# A nanobody against a HicB-family protein

The starting design was a nanobody that reached its target mainly through CDR2 and CDR3, with support from CDR1 and the framework. The target was a HicB-family protein from Methylobacteriaceae, a predicted nuclease of the RNase H fold. All structures and changes in binding described here were computed, and none was checked by experiment.

Target sequence: MQGYIAIIQPPDSSGEYAVVFPDVPGCASCGETFASAVEAGREALSLHLGSMRADGEALPVARSYETILADPDWAEERQGATLQLITPRALTGERVRVNITIDKGLLRQADEAAQARGLTRSGLIEDALAATIGA

Starting nanobody, numbered sequentially along the chain: QVQLVESGGRLVQTGGSLRLSCAASGDTSNIERMGWFRQAPGKEREFVAAIIVDNGRTYYADSVAGRFTISRDNAKNTVALQMNSLKPEDTAIYYCAAFSRTRGRRFYFYWGQGTQVTVSS

Folding the sequences together gives this model.
């Protein structure tokens, strides 16, 4: 999965983080916490790119962190902000049932992380696998 | 600096249709995206639909795809949400939202106060 650099601005008086993607114009999200803003950004990115694919459009070119950091068009927006690579969710085909054995303590931590991100156990596992094998 | 006013929320029967409208006023020239979110009692706010201002691209949450249609009208500062085949699960407060970007400034999300949609069985 091709990831895109997000600019994540800290909250102002509104109390929400704002997330935008320099290489995906109009793609934006927000959240009350940094973690929820990142996950809302992942959802927004996934839907936006999915709509582009459905229309037969080429996906935007994803520029590197270093290129975005040096881009003068975004200099003011990234002051005080976090730049983070966000990968869209893998486009799912047919889901299949698999059986695995995982350390019980790790699985508990994974379930807690999934809940914090608004994901199911399966969703977190799929995201982690996509990140590992798509690197 | 952007004000959003929703209208059109009311009680409808399952299977019915409803059209929501949202008018944006104030400093609207830098709005890049408009859309709808909803929040049911006891649940987190969820995305419903969005339209990208400069190219008209739309996208929808899976739960409403094929039933709801977002559009901009001739005023360009007004978006509508046509909701067909309504289900009790669509009951929520519907919020209009706008994303604004001015080059060289902070990004902003603006929110309306919401309009109640109730779908009775």
């Amino acid at each position: 999965m091709q990831g895109y650099i997000a600019i994540i601005q800290p909250p102002d008086s509104s109390g929400e983080y704002a997330v935008v993607f320099p290489d995906v114009p109009g793609c934006a999200s927000c959240g009350e916490t940094f973690a929820s803003a990142v996950e809302a950004g992942r959802e927004a990115l996934s839907l936006h790119l999915g709509s582009m694919r459905a229309d037969g459009e080429a996906l935007p070119v994803a520029r590197s962190y270093e290129t975005i950091l040096a881009d003068p068009d975004w200099a003011e927006e990234r002051q005080g902000a976090t730049l983070q690579l966000i990968t869209p969710r893998a486009l799912t085909g047919e889901r299949v049932r698999v059986n695995i054995t995982i350390d019980k303590g790790l699985l508990r931590q994974a379930d807690e992380a999934a809940q914090a991100r608004g994901l199911t156990r399966s969703g977190l596992i799929e995201d982690a696998l996509a990140a590992t094998i798509g690197a | 600096q952007v004000q959003l006013v929703e209208s059109g929320g009311r009680l409808v029967q399952t299977g019915g249709s409803l059209r929501l409208s949202c008018a944006a006023s104030g400093d609207t020239s830098n709005i890049e995206r408009m859309g709808w979110f909803r929040q049911a009692p006891g649940k987190e706010r969820e995305f419903v639909a969005a339209i990208i201002v400069d190219n008209g691209r739309t996208y929808y949450a899976d739960s409403v795809a094929g039933r709801f249609t977002i559009s901009r009208d001739n005023a360009k500062n007004t978006v509508a949400l046509q909701m067909n085949s309504l289900k009790p699960e669509d009951t929520a407060i519907y919020y209009c939202a706008a994303f604004s970007r001015t080059r060289g400034r902070r990004f902003y999300f603006y929110w309306g106060q919401g309009t109640q949609v109730t779908v009775s069985s």

CDR2 lay against the target helix bearing Leu47, His48 and Ser51. CDR3 spread its phenylalanines over the target's strands and its arginines toward the acidic Asp12, Asp73 and Glu77. In the framework, Arg45 paired with target Glu16, and Phe47 rested on target Leu47. Each candidate was compared with the template, the best design up to that point.

## The strand face and its borders

The first candidate, V53T in CDR2, left predicted affinity about the same. Neither valine nor the similarly shaped threonine touched the target steadily, so the new hydroxyl had no evident partner. Val53 stayed.

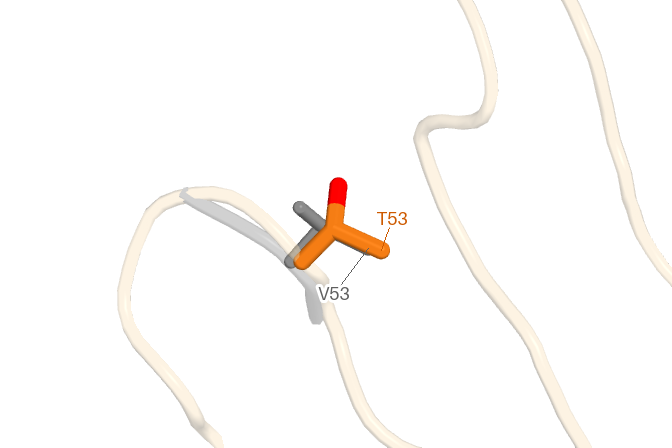
V53T, with no target residue near enough to draw; close-ups show old side chains in gray, new ones in orange and target residues in blue. Here and below, any dashes link polar atoms that lie close in one sampled model; the text follows the consensus of the predictions, so the two can differ.

R33L, F99Y and F109Y together were predicted to weaken binding severely, leaving no reliable docked structure. In CDR1, Arg33 had hydrogen-bonded to the backbone of target Ala28, which a leucine side chain cannot do. In CDR3, Phe99 had covered target Val20 and Ala28, and Phe109 had covered Ala28, Ser29 and Cys30. Added hydroxyls may have been costly to bury there.

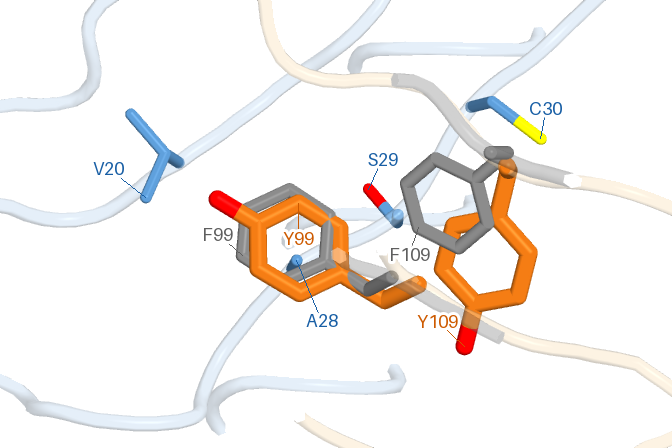
F99Y and F109Y beside target Val20, Ala28, Ser29 and Cys30.

With R33G, R103K and G104R, predicted affinity fell. Binder positions 33 and 103 lost their holds on target Ala28 and Asp73, and Arg104 exchanged glycine's backbone hydrogen bond to target Glu77 for a salt bridge with Glu76. Binder Arg105 settled against Glu77, but Arg106 loosened from target Gln9 and Pro10. The new charge pair apparently did not repay these losses.

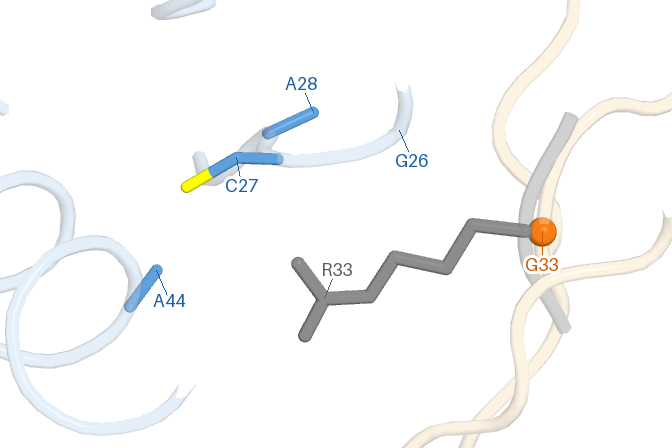
R33G near target Gly26, Cys27 and Ala28.

The modelled interface deteriorated with Y59H, F107Y and Y108F. Binder His59 added target His48 to its Leu47 contact, and Phe108 leaned on target Asp12. Tyr107 kept its backbone bond to target Gln9 but traded packing on Ile7, Gln9 and Ala18 for Trp74. Elsewhere, binder Ile52, Thr58 and Arg101 each lost a contact, so the cost could not be localized.

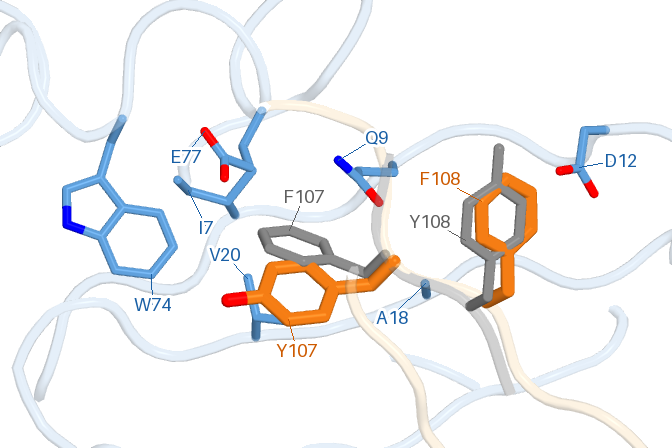
F107Y and Y108F among target Gln9, Asp12, Val20, Trp74 and Glu77.

Y59K, F107G and F109S were predicted to weaken binding drastically, and no dependable pose emerged. Binder Tyr59 had rested on target Leu47, while the two phenylalanines had covered the strands from target Ile7 across to Cys30. Glycine and serine could replace little of that nonpolar surface, a likely cause. The starting design remained the template.

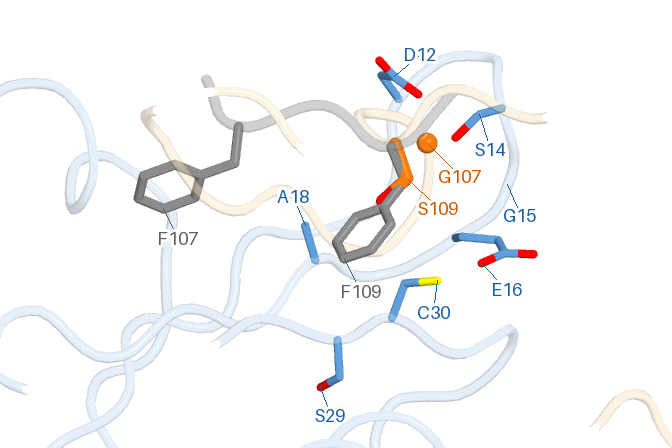
F107G and F109S, laid onto the earlier design's pose, near target Ala18, Ser29 and Cys30.

## The acidic edge and the helix

R103K alone made no appreciable difference to predicted affinity and was not adopted. Lysine preserved the positive charge and reproduced arginine's packing and salt bridge with target Asp73.

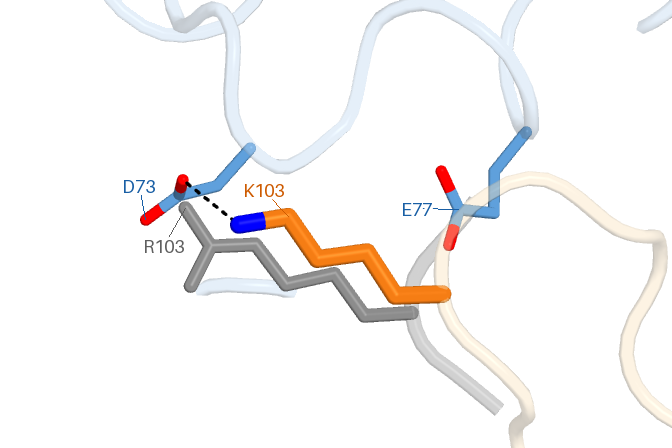
R103K beside target Asp73 and Glu77.

Predicted affinity fell steeply with I52H, R103Y and R106L, and the complex could not be placed with confidence. Binder Ile52 had packed on target Gly26 and His48, and Arg103 had paired with Asp73. Binder Arg106 had hydrogen-bonded to target Gln9 and Pro10 and formed a salt bridge with Asp12. Leucine's side chain could supply none of those polar links, though its share of the damage was unresolved.

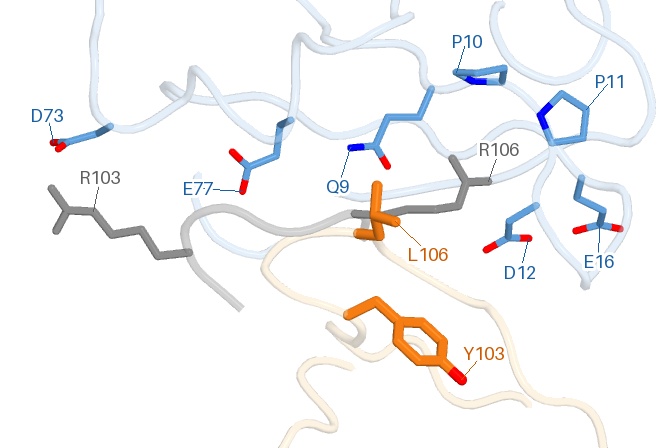
R103Y and R106L with target Gln9, Pro10, Asp12 and Asp73.

Y59N with R103N left predicted binding essentially level, and the template stood. Binder Asn59 still touched target Leu47, while Asn103 let go of Asp73. Binder Arg33 moved its hydrogen bond from target Ala28 to Gly26, and Ile52 and Phe107 lost contact with target His48 and Ile7, respectively.

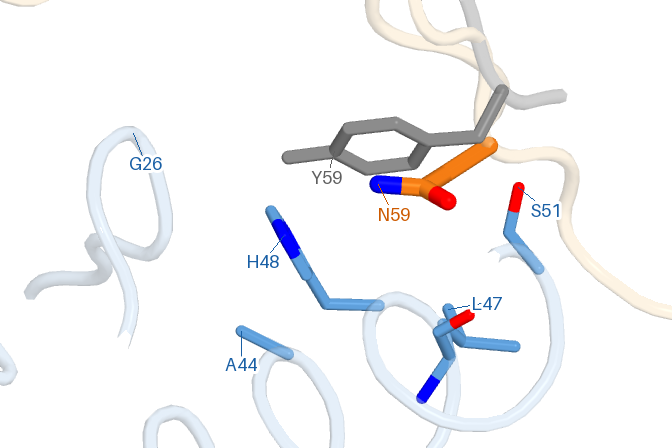
Y59N beside target Leu47, His48 and Ser51.

Tested singly, R103N was also neutral in the prediction and was set aside. The salt bridge to target Asp73 vanished without penalty, perhaps because an exposed ion pair gains little over solvation by water.

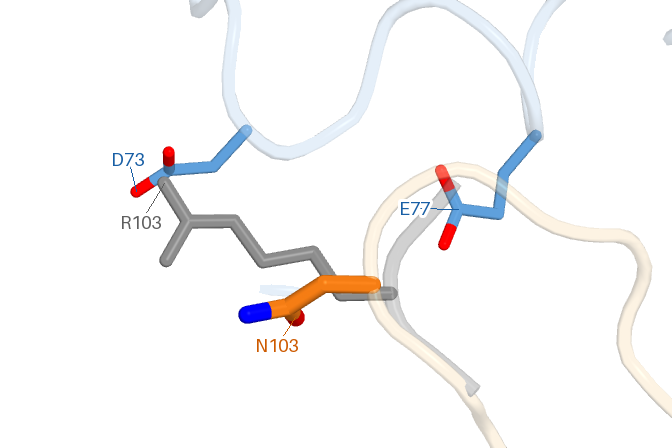
R103N near target Asp73 and Glu77.

The modelled interface deteriorated sharply under Y59F, R105W and F109I, with no trustworthy pose remaining. Binder Phe59 retained the ring that had met target Leu47, but bulky Trp105 replaced an arginine that only grazed target Glu76 and Glu77. Branched Ile109 replaced the flat ring over target Ala28 to Cys30. Every replacement of Phe109 had now accompanied a lost pose, although never as a lone mutation.

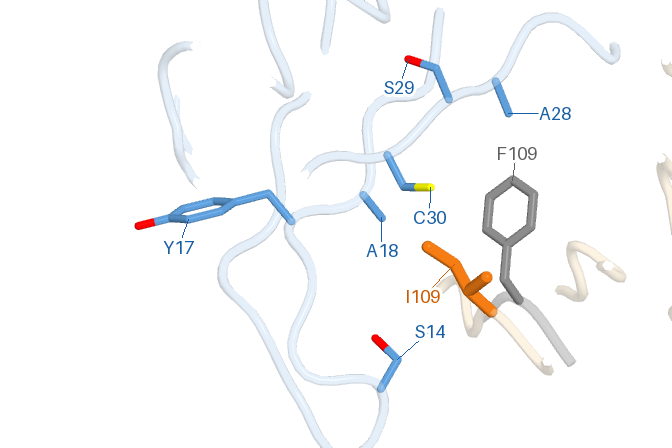
F109I over target Ala18, Ala28, Ser29 and Cys30.

Y59S produced no clear shift in predicted affinity, so Tyr59 was retained. Serine scarcely reached target Leu47, and binder Arg33 gained a bond to the backbone of target Gly26. The aromatic ring at 59 thus appeared dispensable.

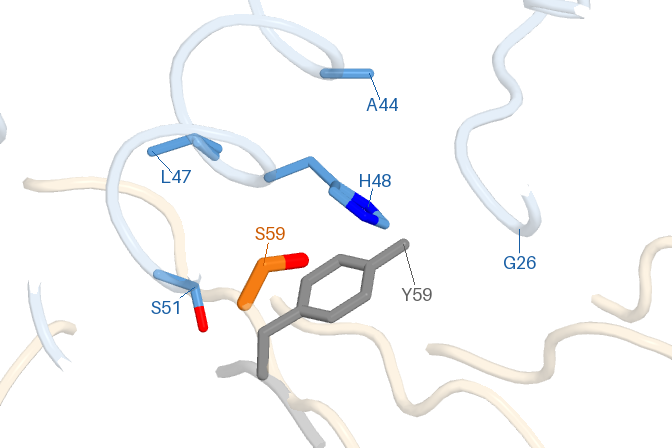
Y59S near target Leu47, His48 and Ser51.

## The CDR2 and CDR3 footholds

I52V with G104L was predicted to weaken binding. The shorter Val52 left target Gly26 and only brushed His48. Leu104 lost the backbone bond to target Glu77 and hardly reached Glu76, while binder Phe107 slipped off target Ile7. Both replacements of Gly104 had erased that bond, suggesting that the loop needed glycine's conformational freedom.

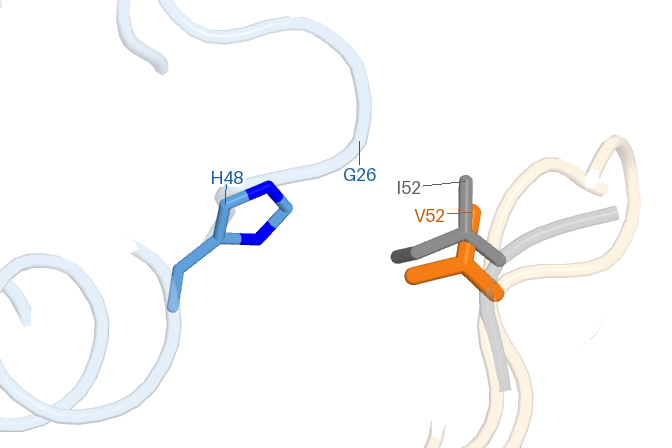
I52V beside target Gly26 and His48.

I52Q, R57L and F99I brought a large fall in predicted affinity and no credible pose. Binder Arg57 had hydrogen-bonded to target Ser51, lain along Met52 and paired with Asp55 and Glu57. Leucine offered neither the charge nor the hydrogen-bond donors. The nonpolar contacts of binder Ile52 and Phe99 were altered too, so several causes were plausible.

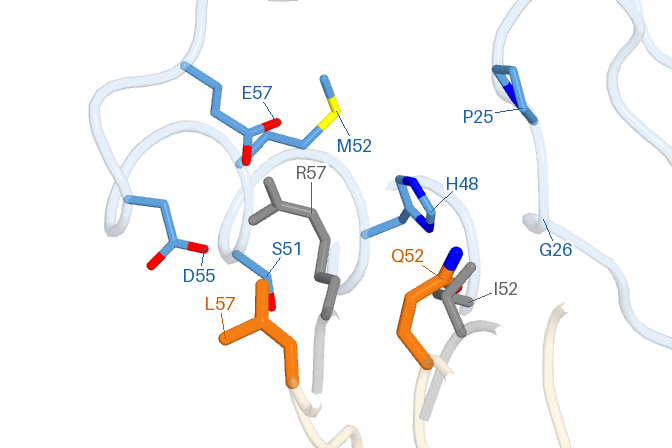
I52Q and R57L with target His48, Ser51, Asp55 and Glu57.

R57S, R106S and F107I were predicted to weaken binding greatly, again without a settled pose. The short, neutral serines removed salt bridges to target Asp55, Glu57 and Asp12, and isoleucine replaced the ring spanning target Ile7, Ala18 and Val20. Both loops probably lost support at once.

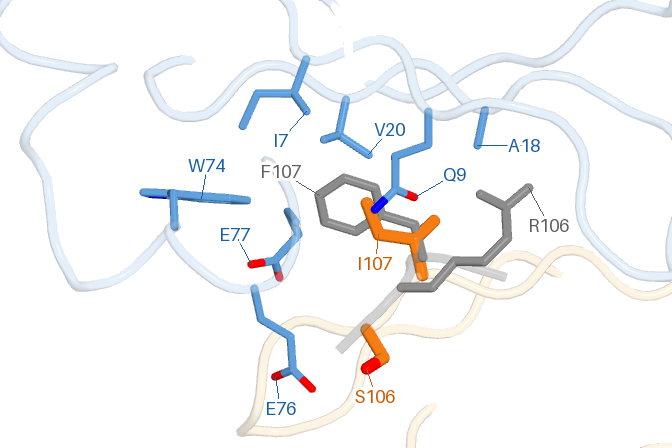
R106S and F107I near target Ile7, Gln9, Val20 and Glu77.

With R57S, Y59H and R103Q, the modelled interface deteriorated so badly that its placement became uncertain. Binder His59 had docked before, and the contacts of positions 59 and 103 with target Leu47 and Asp73 had seemed expendable. Suspicion therefore fell on losing Arg57's network around target Ser51. The template was still unchanged.

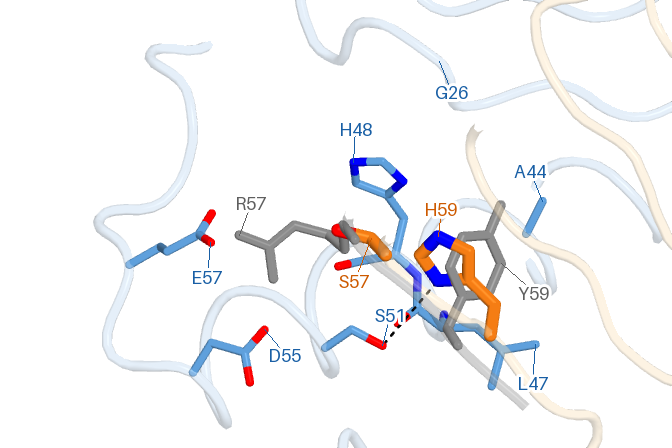
R57S and Y59H beside target Leu47, Ser51, Asp55 and Glu57.

## The Gly26 loop and the Gln9 strand

R33N, F107Y and Y108T were predicted to strengthen binding and became the template. Binder Asn33 hydrogen-bonded to the backbone of target Gly26 instead of Ala28. Tyr107 kept the backbone bond to target Gln9 and packed on Val20, Trp74 and Glu77. Thr108 gave up a faint touch on target Asp12, and Phe109 lost its Ala28 contact. Tyr107 had made the same contacts in a candidate that fared worse, so its companions probably mattered, but the contacts did not explain the gain.

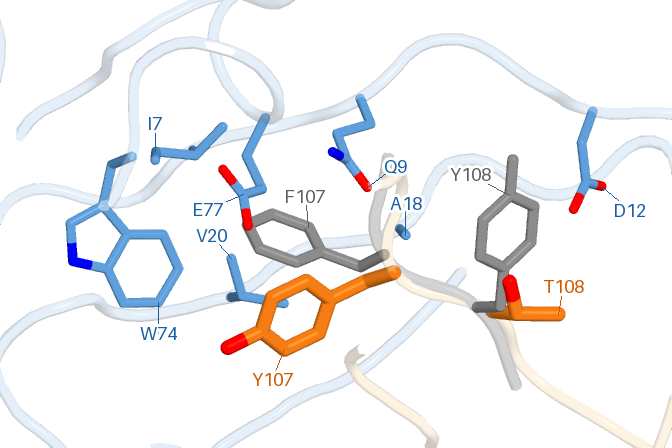
F107Y and Y108T among target Gln9, Asp12, Val20, Trp74 and Glu77.

On this template, I52V with T102R raised predicted affinity, and both were carried forward. Binder Val52 kept target Gly26 but released His48, while Arg102, like threonine before it, only skimmed target Glu77. Extra positive charge near that acidic patch may have helped, though no new salt bridge appeared. The earlier setback with I52V may thus have reflected G104L or the different template.

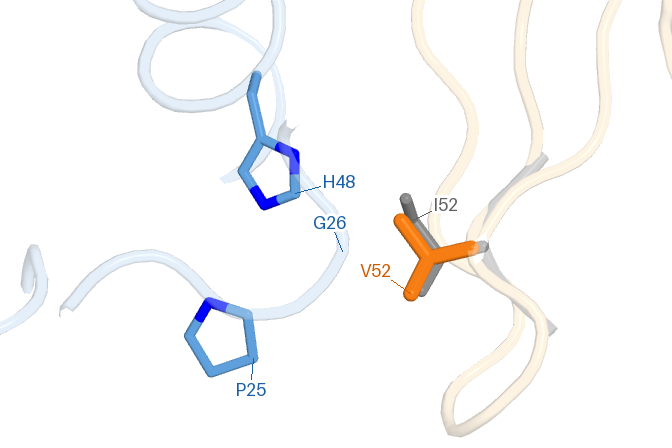
I52V beside target Pro25, Gly26 and His48.

With R105G, the modelled interface improved, and the mutation was kept. Arginine had made only glancing contact with target Glu77, whereas glycine formed a backbone hydrogen bond to target Gln9. Binder Arg101 left target Asp73 and Trp74 and gained a salt bridge with Glu76. Removing the side chain presumably let CDR3 adopt a better-fitting conformation.

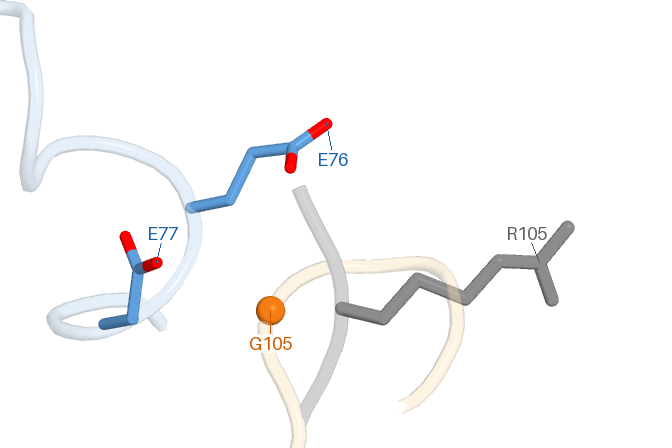
R105G near target Glu76 and Glu77.

## The whole interface

The best design carried R33N, I52V, T102R, R105G, F107Y and Y108T. Its interface was confidently modelled and its predicted binding far exceeded that of the start. In this final model, binder Thr108 also hydrogen-bonded to target Asp12.

Final nanobody: QVQLVESGGRLVQTGGSLRLSCAASGDTSNIENMGWFRQAPGKEREFVAAIVVDNGRTYYADSVAGRFTISRDNAKNTVALQMNSLKPEDTAIYYCAAFSRRRGGRYTFYWGQGTQVTVSS

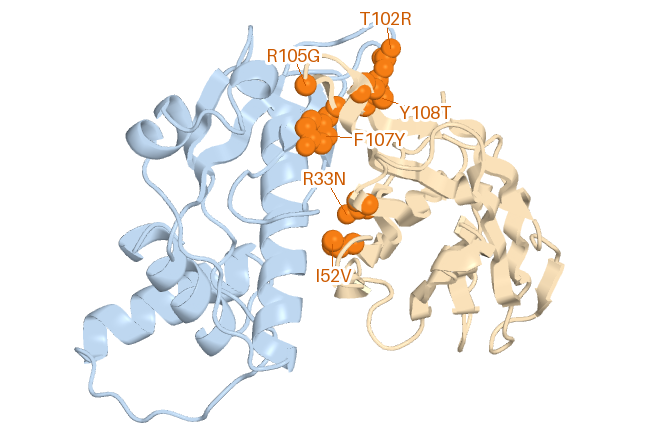
The final complex, with the target pale blue, the binder pale orange and side chains that differ from the start as orange spheres.

The predictions favored a binder with nonpolar rings over the target's strands and positive charges at the acidic margins. That meant phenylalanine at binder positions 99 and 109 over target Ala28 to Cys30, and an aromatic residue at 107 over Val20. It also meant Arg57 reaching target Ser51, Asp55 and Glu57, Arg101 facing Glu76 and Glu77, and Arg106 beside Pro10.

The favored design used asparagine at 33 and a small aliphatic residue at 52 against target Gly26, with glycine at 105 bonding through its backbone to Gln9. Binder positions 53, 59 and 103 tolerated some substitution. The predictions argued against removing Arg57 or Arg106, replacing Phe99 or Phe109, stripping the ring from 107, or putting bulk at Gly104, although these cautions all rested on combined mutations.